An isoleucine on one strand of the target lay at the center of the site, touched by both chains of an antibody Fv. The target was a ubiquitin-like domain-containing protein from Emiliania huxleyi, or possibly one domain of it. No binder was made or assayed; all structures and binding effects are computed.

Target sequence: MGCTIAVKVVDQDGREDAYIVEMDNSLAPMTDQYCHTRGIGDSSRSTLRFLFDGERVNSHQTPRMLELEDGDCIDVMTEQLGGVEYGSRGDHGADQYSIHTYLP

Starting Fv: VH: EVQLVESGGGLVQPGGSLRLSCAASGFTLSDYDMHWVRQAPGKGLEWVAYISSDGSSTSYADSVKGRFTISADTSKNTAYLQMNSLRAEDTAVYYCARDLPKVPIVIIDGKLKDAIYWGQGTLVTVSS VL: DIQMTQSPSSLSASVGDRVTITCRASQSIGIRLAWYQQKPGKAPKLLIYSYKFLASGVPSRFSGSRSGTDFTLTISSLQPEDFATYYCQQDSSYPWTFGQGTKVEIK

Predicted starting complex, target first:
Amino acid sequence: MGCTIAVKVVDQDGREDAYIVEMDNSLAPMTDQYCHTRGIGDSSRSTLRFLFDGERVNSHQTPRMLELEDGDCIDVMTEQLGGVEYGSRGDHGADQYSIHTYLP
Amino acid sequence: EVQLVESGGGLVQPGGSLRLSCAASGFTLSDYDMHWVRQAPGKGLEWVAYISSDGSSTSYADSVKGRFTISADTSKNTAYLQMNSLRAEDTAVYYCARDLPKVPIVIIDGKLKDAIYWGQGTLVTVSS
Amino acid sequence: DIQMTQSPSSLSASVGDRVTITCRASQSIGIRLAWYQQKPGKAPKLLIYSYKFLASGVPSRFSGSRSGTDFTLTISSLQPEDFATYYCQQDSSYPWTFGQGTKVEIK
């Protein structure tokens, strides 16, 4: 019933999942569904970072708060000894960029 | 396997009543929003009614408001459409449909992971 | 209510043809448009959700696109099983509304 967009979630291997989400709902259900679909348990979840345009996606944030548009990508990265790895976005092939992660 | 089976259609005189049933199997009715959609012979599709998964919210097309009531009985895994004060223009095949899960809706490889399921339909004829 | 204006009402085409069906919403519906296929005596079948995402089992010759409130269903190379009636439908608000349908017939 609300305004919806499609958002891509791209991991470090370039695998893409997509989600249709409501602009005014928090992204927590999407990140929960990502973990469920990938078999990621609660303890492993704490090592994940969800990033959009260099900004961490926090549990309370909505697509509207992040200014997400239809087709935008959120990168998910595994914390490796405290590191953050880039995701990608395309404009003529492949891009890489840093964004924040969502982490509870 | 998800199935929806409508029943209760038939011939009824104008001003009469019918109750349609939509028996669900392969899923729990209370997890999904449910719809009734009708199609007059040789015509297009017309949405009729909606009930939310928890039964707390309903909505009706203007053409049926005050005459039709959608409901669900979770113990029987069955949705219903009570049709009162029937008119000739209510003559149609009536379908029930299970909506997609609430957002977030999952897309894998550019394809919808789930589906909207429809029953086979039940014919209601309102005629003298 | 949101009116969905579908065009054409019918068309004749041959196997292998590229077929385009259009649908216009009377007001903004964002991405919330679905395409259905219906064969005689059968229930409608979801082809495309949120204007561009194929339902499971739908062949890749089907695609959808959007420009504002104008939506397009394309069949890139028509197959014998594609002769049917097609409906667009918005689910942005209640009541759900459908286009009047496009019957695709063998030429």
């Amino acid at each position: 019933m609300g305004c919806t967009i499609a958002v891509k979630v791209v991991d470090q291997d370039g695998r893409e999942d997509a989600y249709i989400v409501e602009m005014d709902n928090s992204l927590a259900p999407m990140t929960d569904q990502y973990c469920h679909t990938r078999g990621i348990g609660d303890s492993s979840r704490s090592t994940l970072r969800f990033l959009f345009d260099g900004e961490r996606v926090n549990s309370h944030q909505t697509p509207r708060m992040l200014e997400l548009e239809d087709g935008d990508c959120i990168d998910v990265m595994t914390e490796q000894l405290g590191g953050v790895e880039y995701g990608s976005r395309g404009d003529h092939g492949a891009d890489q960029y840093s964004i924040h992660t969502y982490l509870p | 396997e998800v199935q929806l089976v409508e029943s209760g259609g038939g011939l009824v005189q104008p001003g009469g009543s019918l109750r349609l049933s939509c028996a669900a199997s392969g899923f729990t009715l209370s997890d999904y929003d449910m719809h009734w959609v009708r199609q007059a012979p040789g015509k297009g599709l017309e949405w009729v009614a909606y009930i939310s998964s928890d039964g707390s919210s309903t909505s009706y097309a203007d053409s049926v408001k005050g005459r039709f009531t959608i409901s669900a009985d979770t113990s029987k895994n069955t949705a219903y459409l009570q049709m009162n004060s029937l008119r000739a223009e209510d003559t149609a095949v009536y379908y029930c449909a299970r909506d997609l899960p609430k957002v977030p809706i999952v897309i894998i490889d550019g394809k919808l992971k789930d589906a909207i399921y429809w029953g086979q339909g039940t014919l209601v004829t309102v005629s003298s | 209510d949101i009116q969905m204006t579908q065009s054409p009402s019918s068309l004749s085409a041959s196997v292998g043809d590229r077929v385009t069906i259009t649908c216009r919403a009377s007001q903004s519906i964002g991405i919330r448009l679905a395409w259905y296929q219906q064969k005689p005596g059968k229930a409608p079948k979801l082809l495309i959700y949120s204007y561009k995402f194929l339902a499971s089992g739908v062949p890749s010759r089907f695609s959808g696109s959007r420009s504002g409130t104008d939506f397009t269903l394309t069949i890139s190379s028509l197959q014998p099983e594609d002769f049917a009636t097609y409906y667009c439908q918005q689910d942005s608000s209640y009541p759900w509304t459908f286009g009047q349908g496009t019957k695709v017939e063998i030429k």

Binder residues are marked HC (heavy chain) or LC (light chain) and numbered sequentially along each chain; unmarked residues are the target's. In the starting design, which was the first lead, CDR-H3 ran alongside the strand bearing that isoleucine, I20. The light chain touched I20 and the N-terminal stretch from M1 to A6.

With HC I107T and LC I31Y, predicted binding weakened sharply. HC I107, in CDR-H3, had formed a backbone hydrogen bond with A18 and packed against A18 and I20, while LC I31, in CDR-L1, had rested on T4 and I5. The variant had no reliable pose. Either the polar threonine or the bulky tyrosine could have spoiled a nonpolar contact.

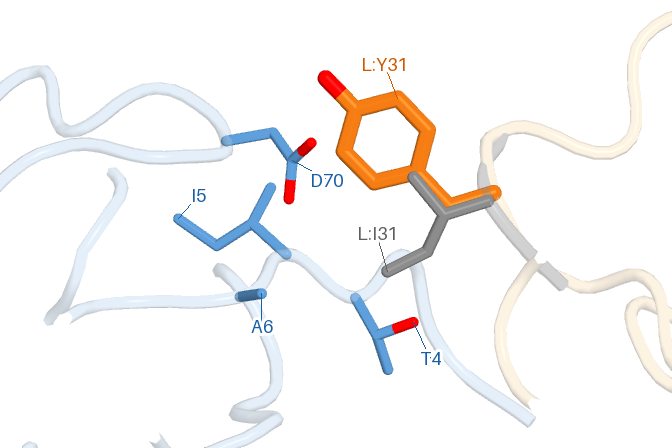
LC I31Y laid onto the earlier pose near T4, I5, A6 and D70, with the old side chain gray, the new one orange and target residues blue. Throughout, dashed lines are the polar contacts of just the one model drawn; the text follows the consensus of the predictions, so the two can differ.

The LC Y94W/W96A variant was predicted to associate more readily and became the current lead. In CDR-L3, LC W94 lay against M1 as the tyrosine had. LC W96 had made no steady contact, whereas the alanine grazed M1, and LC D91 now packed there too. A broader ring beside a smaller neighbor may have seated the methionine better, though neither edit was tried alone.

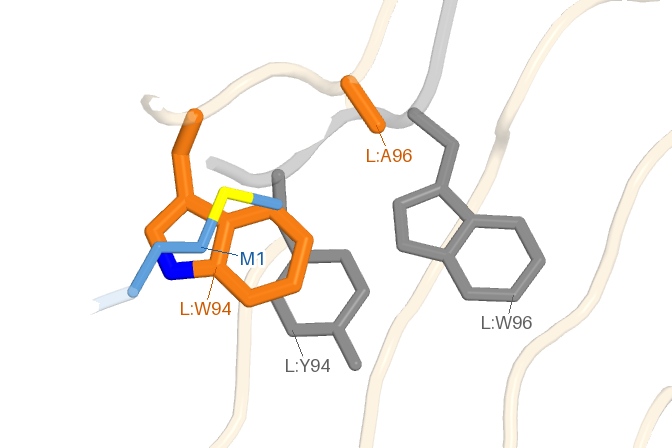
LC Y94W/W96A beside target M1.

HC P104I greatly weakened modelled binding. Like the proline, isoleucine at this CDR-H3 position touched Y19 on the strand and P29 and M30 on the helix. Its neighbor HC V103, however, left V21 and E22 for P29. The proline ring may have been holding the loop in shape as well as supplying nonpolar surface.

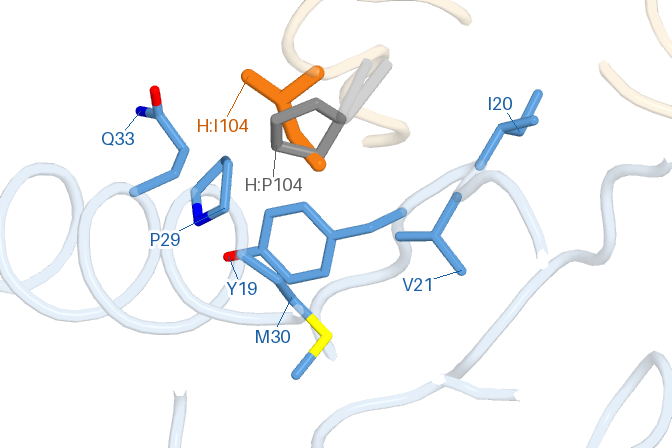
HC P104I among target Y19, I20, V21, P29, M30 and Q33.

The computed effect of HC P104W on binding was strongly unfavorable. The proline's contacts with Y19, P29 and M30 gave way to a complex that could not be placed with confidence. Tryptophan removed the backbone restraint and was probably too large for the space between strand and helix.

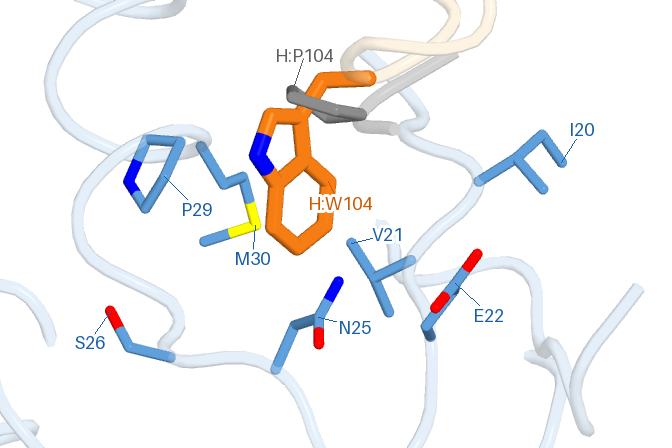
HC P104W near target I20, V21, E22, P29 and M30.

HC P104R/I107A, against the current lead, was predicted to be far weaker. No dependable pose emerged. Arginine brought a flexible, charged chain to the proline's largely nonpolar patch, and alanine removed most of the side chain that had covered A18 and I20. Either could account for the loss.

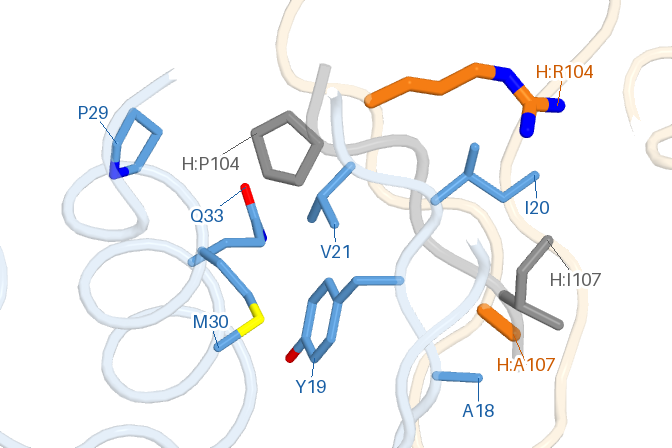
HC P104R/I107A laid onto the earlier pose near target A18, Y19, I20, P29 and M30.

With LC F53W, predicted binding improved, and the edit was carried forward. The CDR-L2 phenylalanine had touched A6 and I20; tryptophan kept only A6. Nearby, LC Y51 gained a hydrogen bond to D70, while LC D91 loosened from M1. The larger ring may have settled CDR-L2 in a position that favored the new bond.

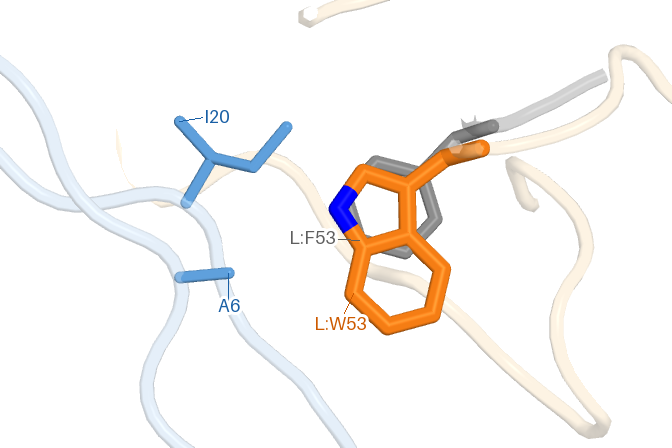
LC F53W beside target A6 and I20.

The LC S93G variant was expected to associate about as readily as the current lead, which was retained. The CDR-L3 serine had only brushed M1, and glycine made no steady contact, suggesting that this side chain contributed little.

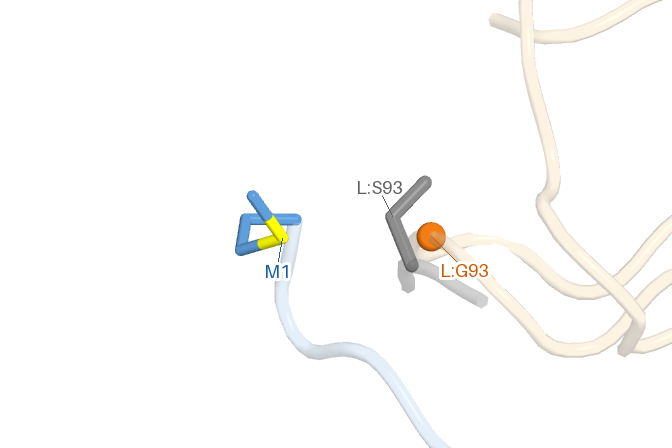
LC S93G near target M1.

LC D91Y markedly weakened predicted binding. The CDR-L3 aspartate had been in marginal contact with M1. Tyrosine made no lasting contact with the target, and the bond from LC Y51 to D70 disappeared. So faint an original contact hardly explains the size of the drop; the ring may have crowded the binder's own loops.

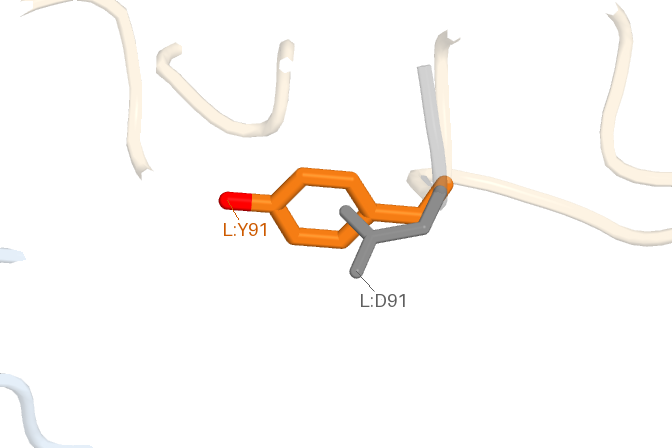
LC D91Y, with no target residue close enough to be drawn.

The modelled effect of HC P104L/V106S was heavily unfavorable. In the lead, these CDR-H3 residues both lay against Y19, with the proline also reaching P29 and M30 and the valine reaching Q33. The variant had no trustworthy pose. Losing the ring, the branched valine or both plausibly loosened the loop's hold around Y19.

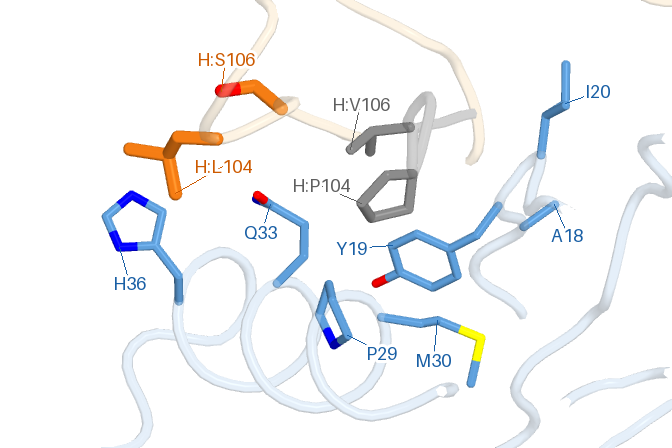
HC P104L/V106S laid onto the earlier pose near target Y19, P29, M30 and Q33.

HC V103K with LC S50W came out far weaker than the current lead in the prediction. HC V103 had packed on V21 and E22, and LC S50, in CDR-L2, had skimmed I20. Lysine might have paired with E22, but the pose was too uncertain to show that. Both replacements were much larger, and either may have obstructed the approach to the strand.

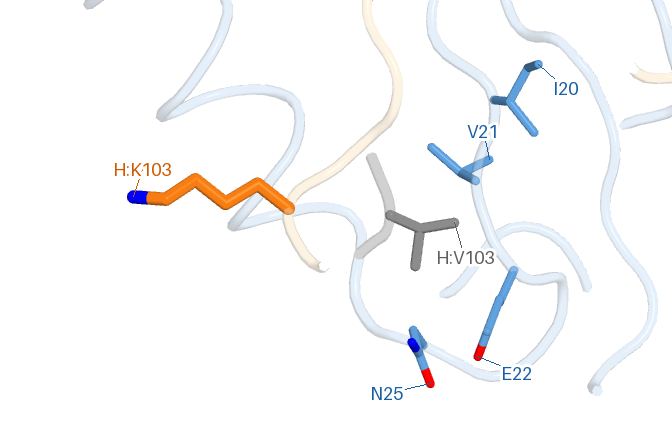
HC V103K laid onto the earlier pose near target I20, V21, E22 and N25.

With HC I105W, computed binding fell steeply. Tryptophan at this CDR-H3 position preserved the isoleucine's backbone hydrogen bond and packing with I20. LC K52 gained a salt bridge to D70 and LC W53 reached I20, but LC I31 lost I5 and LC Y51 lost its bond to D70. The added bulk seemed to disturb the light chain's fit, though these exchanges do not fully explain so large a loss.

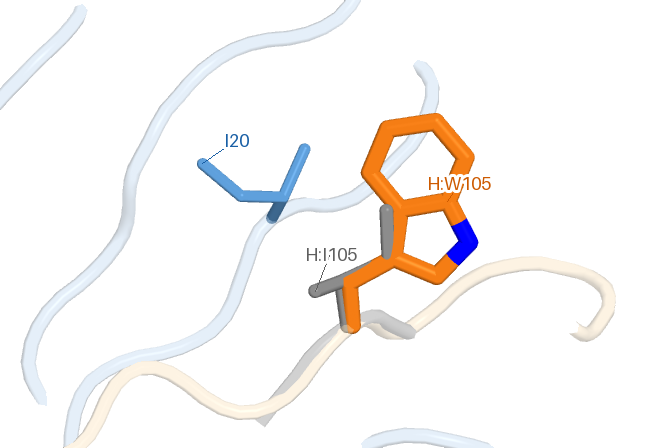
HC I105W beside target I20.

The HC P104M/LC R32Y variant was predicted to associate far less readily than the current lead. Methionine kept the proline's partners and added V21 and Q33. In CDR-L1, the arginine's hydrogen bond to the G2 backbone was replaced by one from tyrosine to T4. The pose shifted, HC V103 lost E22, and LC I31 lost T4 and I5. Wider contact at one position evidently did not make up for the changes elsewhere.

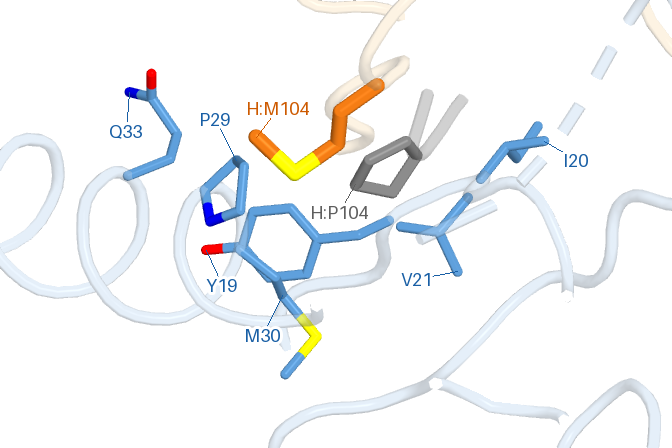
HC P104M near target Y19, V21, P29, M30 and Q33, with the old binder laid onto the new pose.

HC I107V with LC Y49D weakened modelled binding. Valine kept the backbone bond and packing with A18 but no longer reached I20. The framework residue LC Y49 had also packed on I20, which aspartate scarcely touched. LC S50 moved against I20 and LC W53 against A18, while LC R32 traded its G2 bond for packing on T4. Both edits withdrew nonpolar cover from I20, a likely cause of the decline.

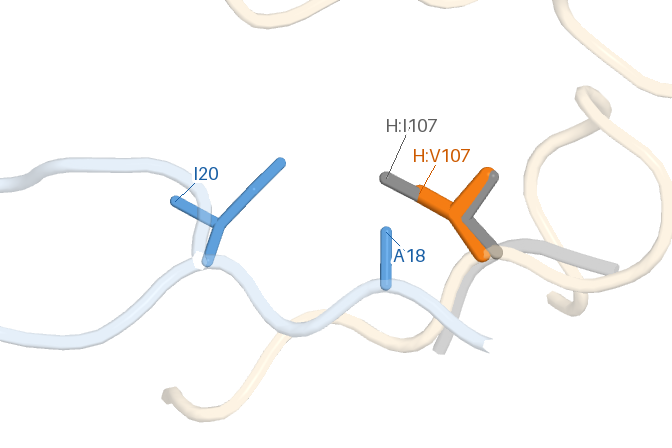
HC I107V near target A18 and I20, with the old binder laid onto the new pose.

The predicted effect of LC S50P was very unfavorable. Proline packed against I20, which serine had only grazed, but the pose moved. HC V103 lost E22, HC P104 lost Y19 and HC I107 lost I20. New contacts from HC V103 to Q33 and a salt bridge from LC R32 to E22 did not compensate. Pressing on I20 from this side apparently displaced CDR-H3.

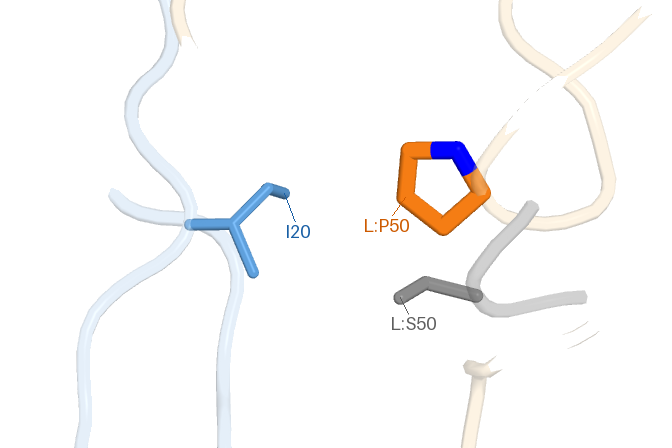
LC S50P beside target I20.

HC V103P/V106T was computed to be stronger than the current lead and replaced it. Proline retained the valine's contacts with V21 and E22. Threonine stayed on Y19 but gave up Q33, and HC I108 gained packing on D17. Consecutive prolines may have stiffened the loop, while threonine preserved valine's branched shape, but their separate contributions remained unknown.

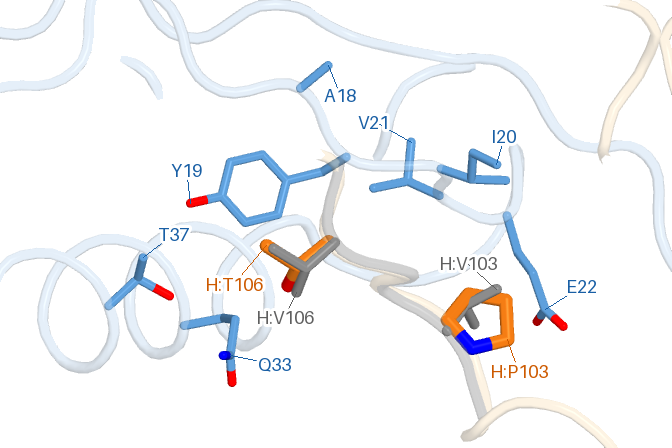
HC V103P/V106T near target Y19, V21, E22 and Q33.

With LC S93A, predicted binding held roughly steady, and the lead was unchanged. Alanine touched M1 as lightly as serine had. Together with the glycine variant, this suggested that the hydroxyl was dispensable.

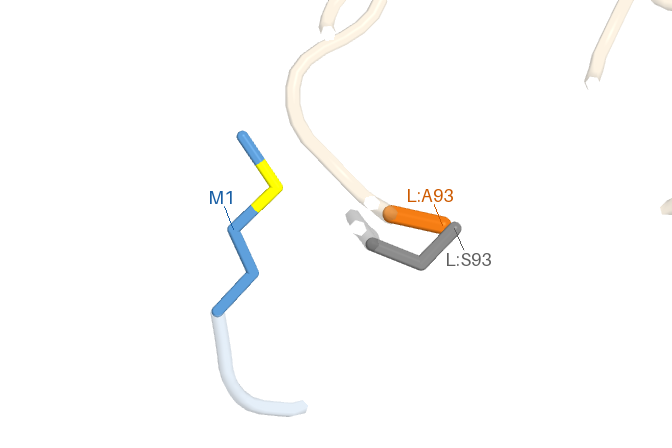
LC S93A near target M1.

The LC R32Y variant was predicted to associate much less readily than the current lead. The arginine had donated a hydrogen bond to the G2 backbone, and with tyrosine no credible pose was found. A rigid ring probably could not reproduce that reach. This edit could therefore have sufficed for the earlier loss with HC P104M, although the lead had since changed.

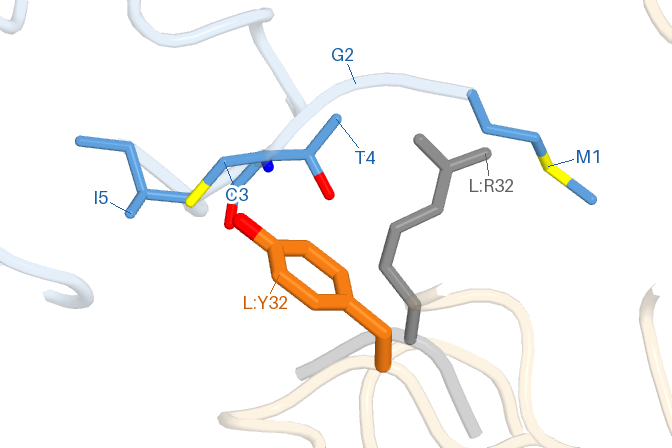
LC R32Y laid onto the earlier pose near target M1, G2, C3, T4 and I5.

The best design overall carried HC V103P/V106T and LC F53W/Y94W/W96A. It was predicted to bind far better than the start, with a confidently modelled interface.

Final Fv: VH: EVQLVESGGGLVQPGGSLRLSCAASGFTLSDYDMHWVRQAPGKGLEWVAYISSDGSSTSYADSVKGRFTISADTSKNTAYLQMNSLRAEDTAVYYCARDLPKPPITIIDGKLKDAIYWGQGTLVTVSS VL: DIQMTQSPSSLSASVGDRVTITCRASQSIGIRLAWYQQKPGKAPKLLIYSYKWLASGVPSRFSGSRSGTDFTLTISSLQPEDFATYYCQQDSSWPATFGQGTKVEIK

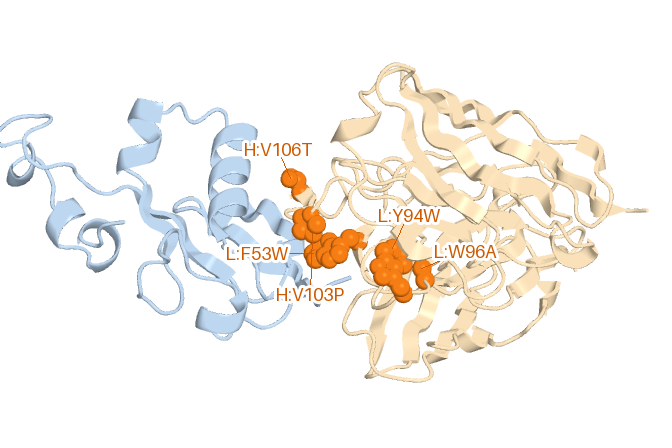
The whole final complex, with the target pale blue, the binder pale orange and side chains that differ from the start as orange spheres.

The predictions favored a CDR-H3 that paired with the target's strand through backbone hydrogen bonds, from HC I105 to I20 and from HC I107 to A18. Those isoleucines and LC Y49 gave I20 its nonpolar cover. Proline was preferred at HC 104, against Y19, P29 and M30, and every variant that replaced it fared far worse. Compact neighbors suited the same strand, with HC P103 on V21 and E22 and HC T106 on Y19, a pair introduced only together.

On the light chain, the predictions favored the long hydrogen-bond donor LC R32 at G2, aliphatic LC I31 on T4 and I5, and LC W53 on A6, accompanied by the bond from LC Y51 to D70. M1 was well served by LC W94 combined with the small LC A96, and LC 93 tolerated each small residue tried. The modelled results argued against large aromatics at HC 104, HC 105, LC 32 and LC 91, against proline at LC 50, and against stripping cover from I20. New contacts, even salt bridges, did not pay when the established ones were disturbed.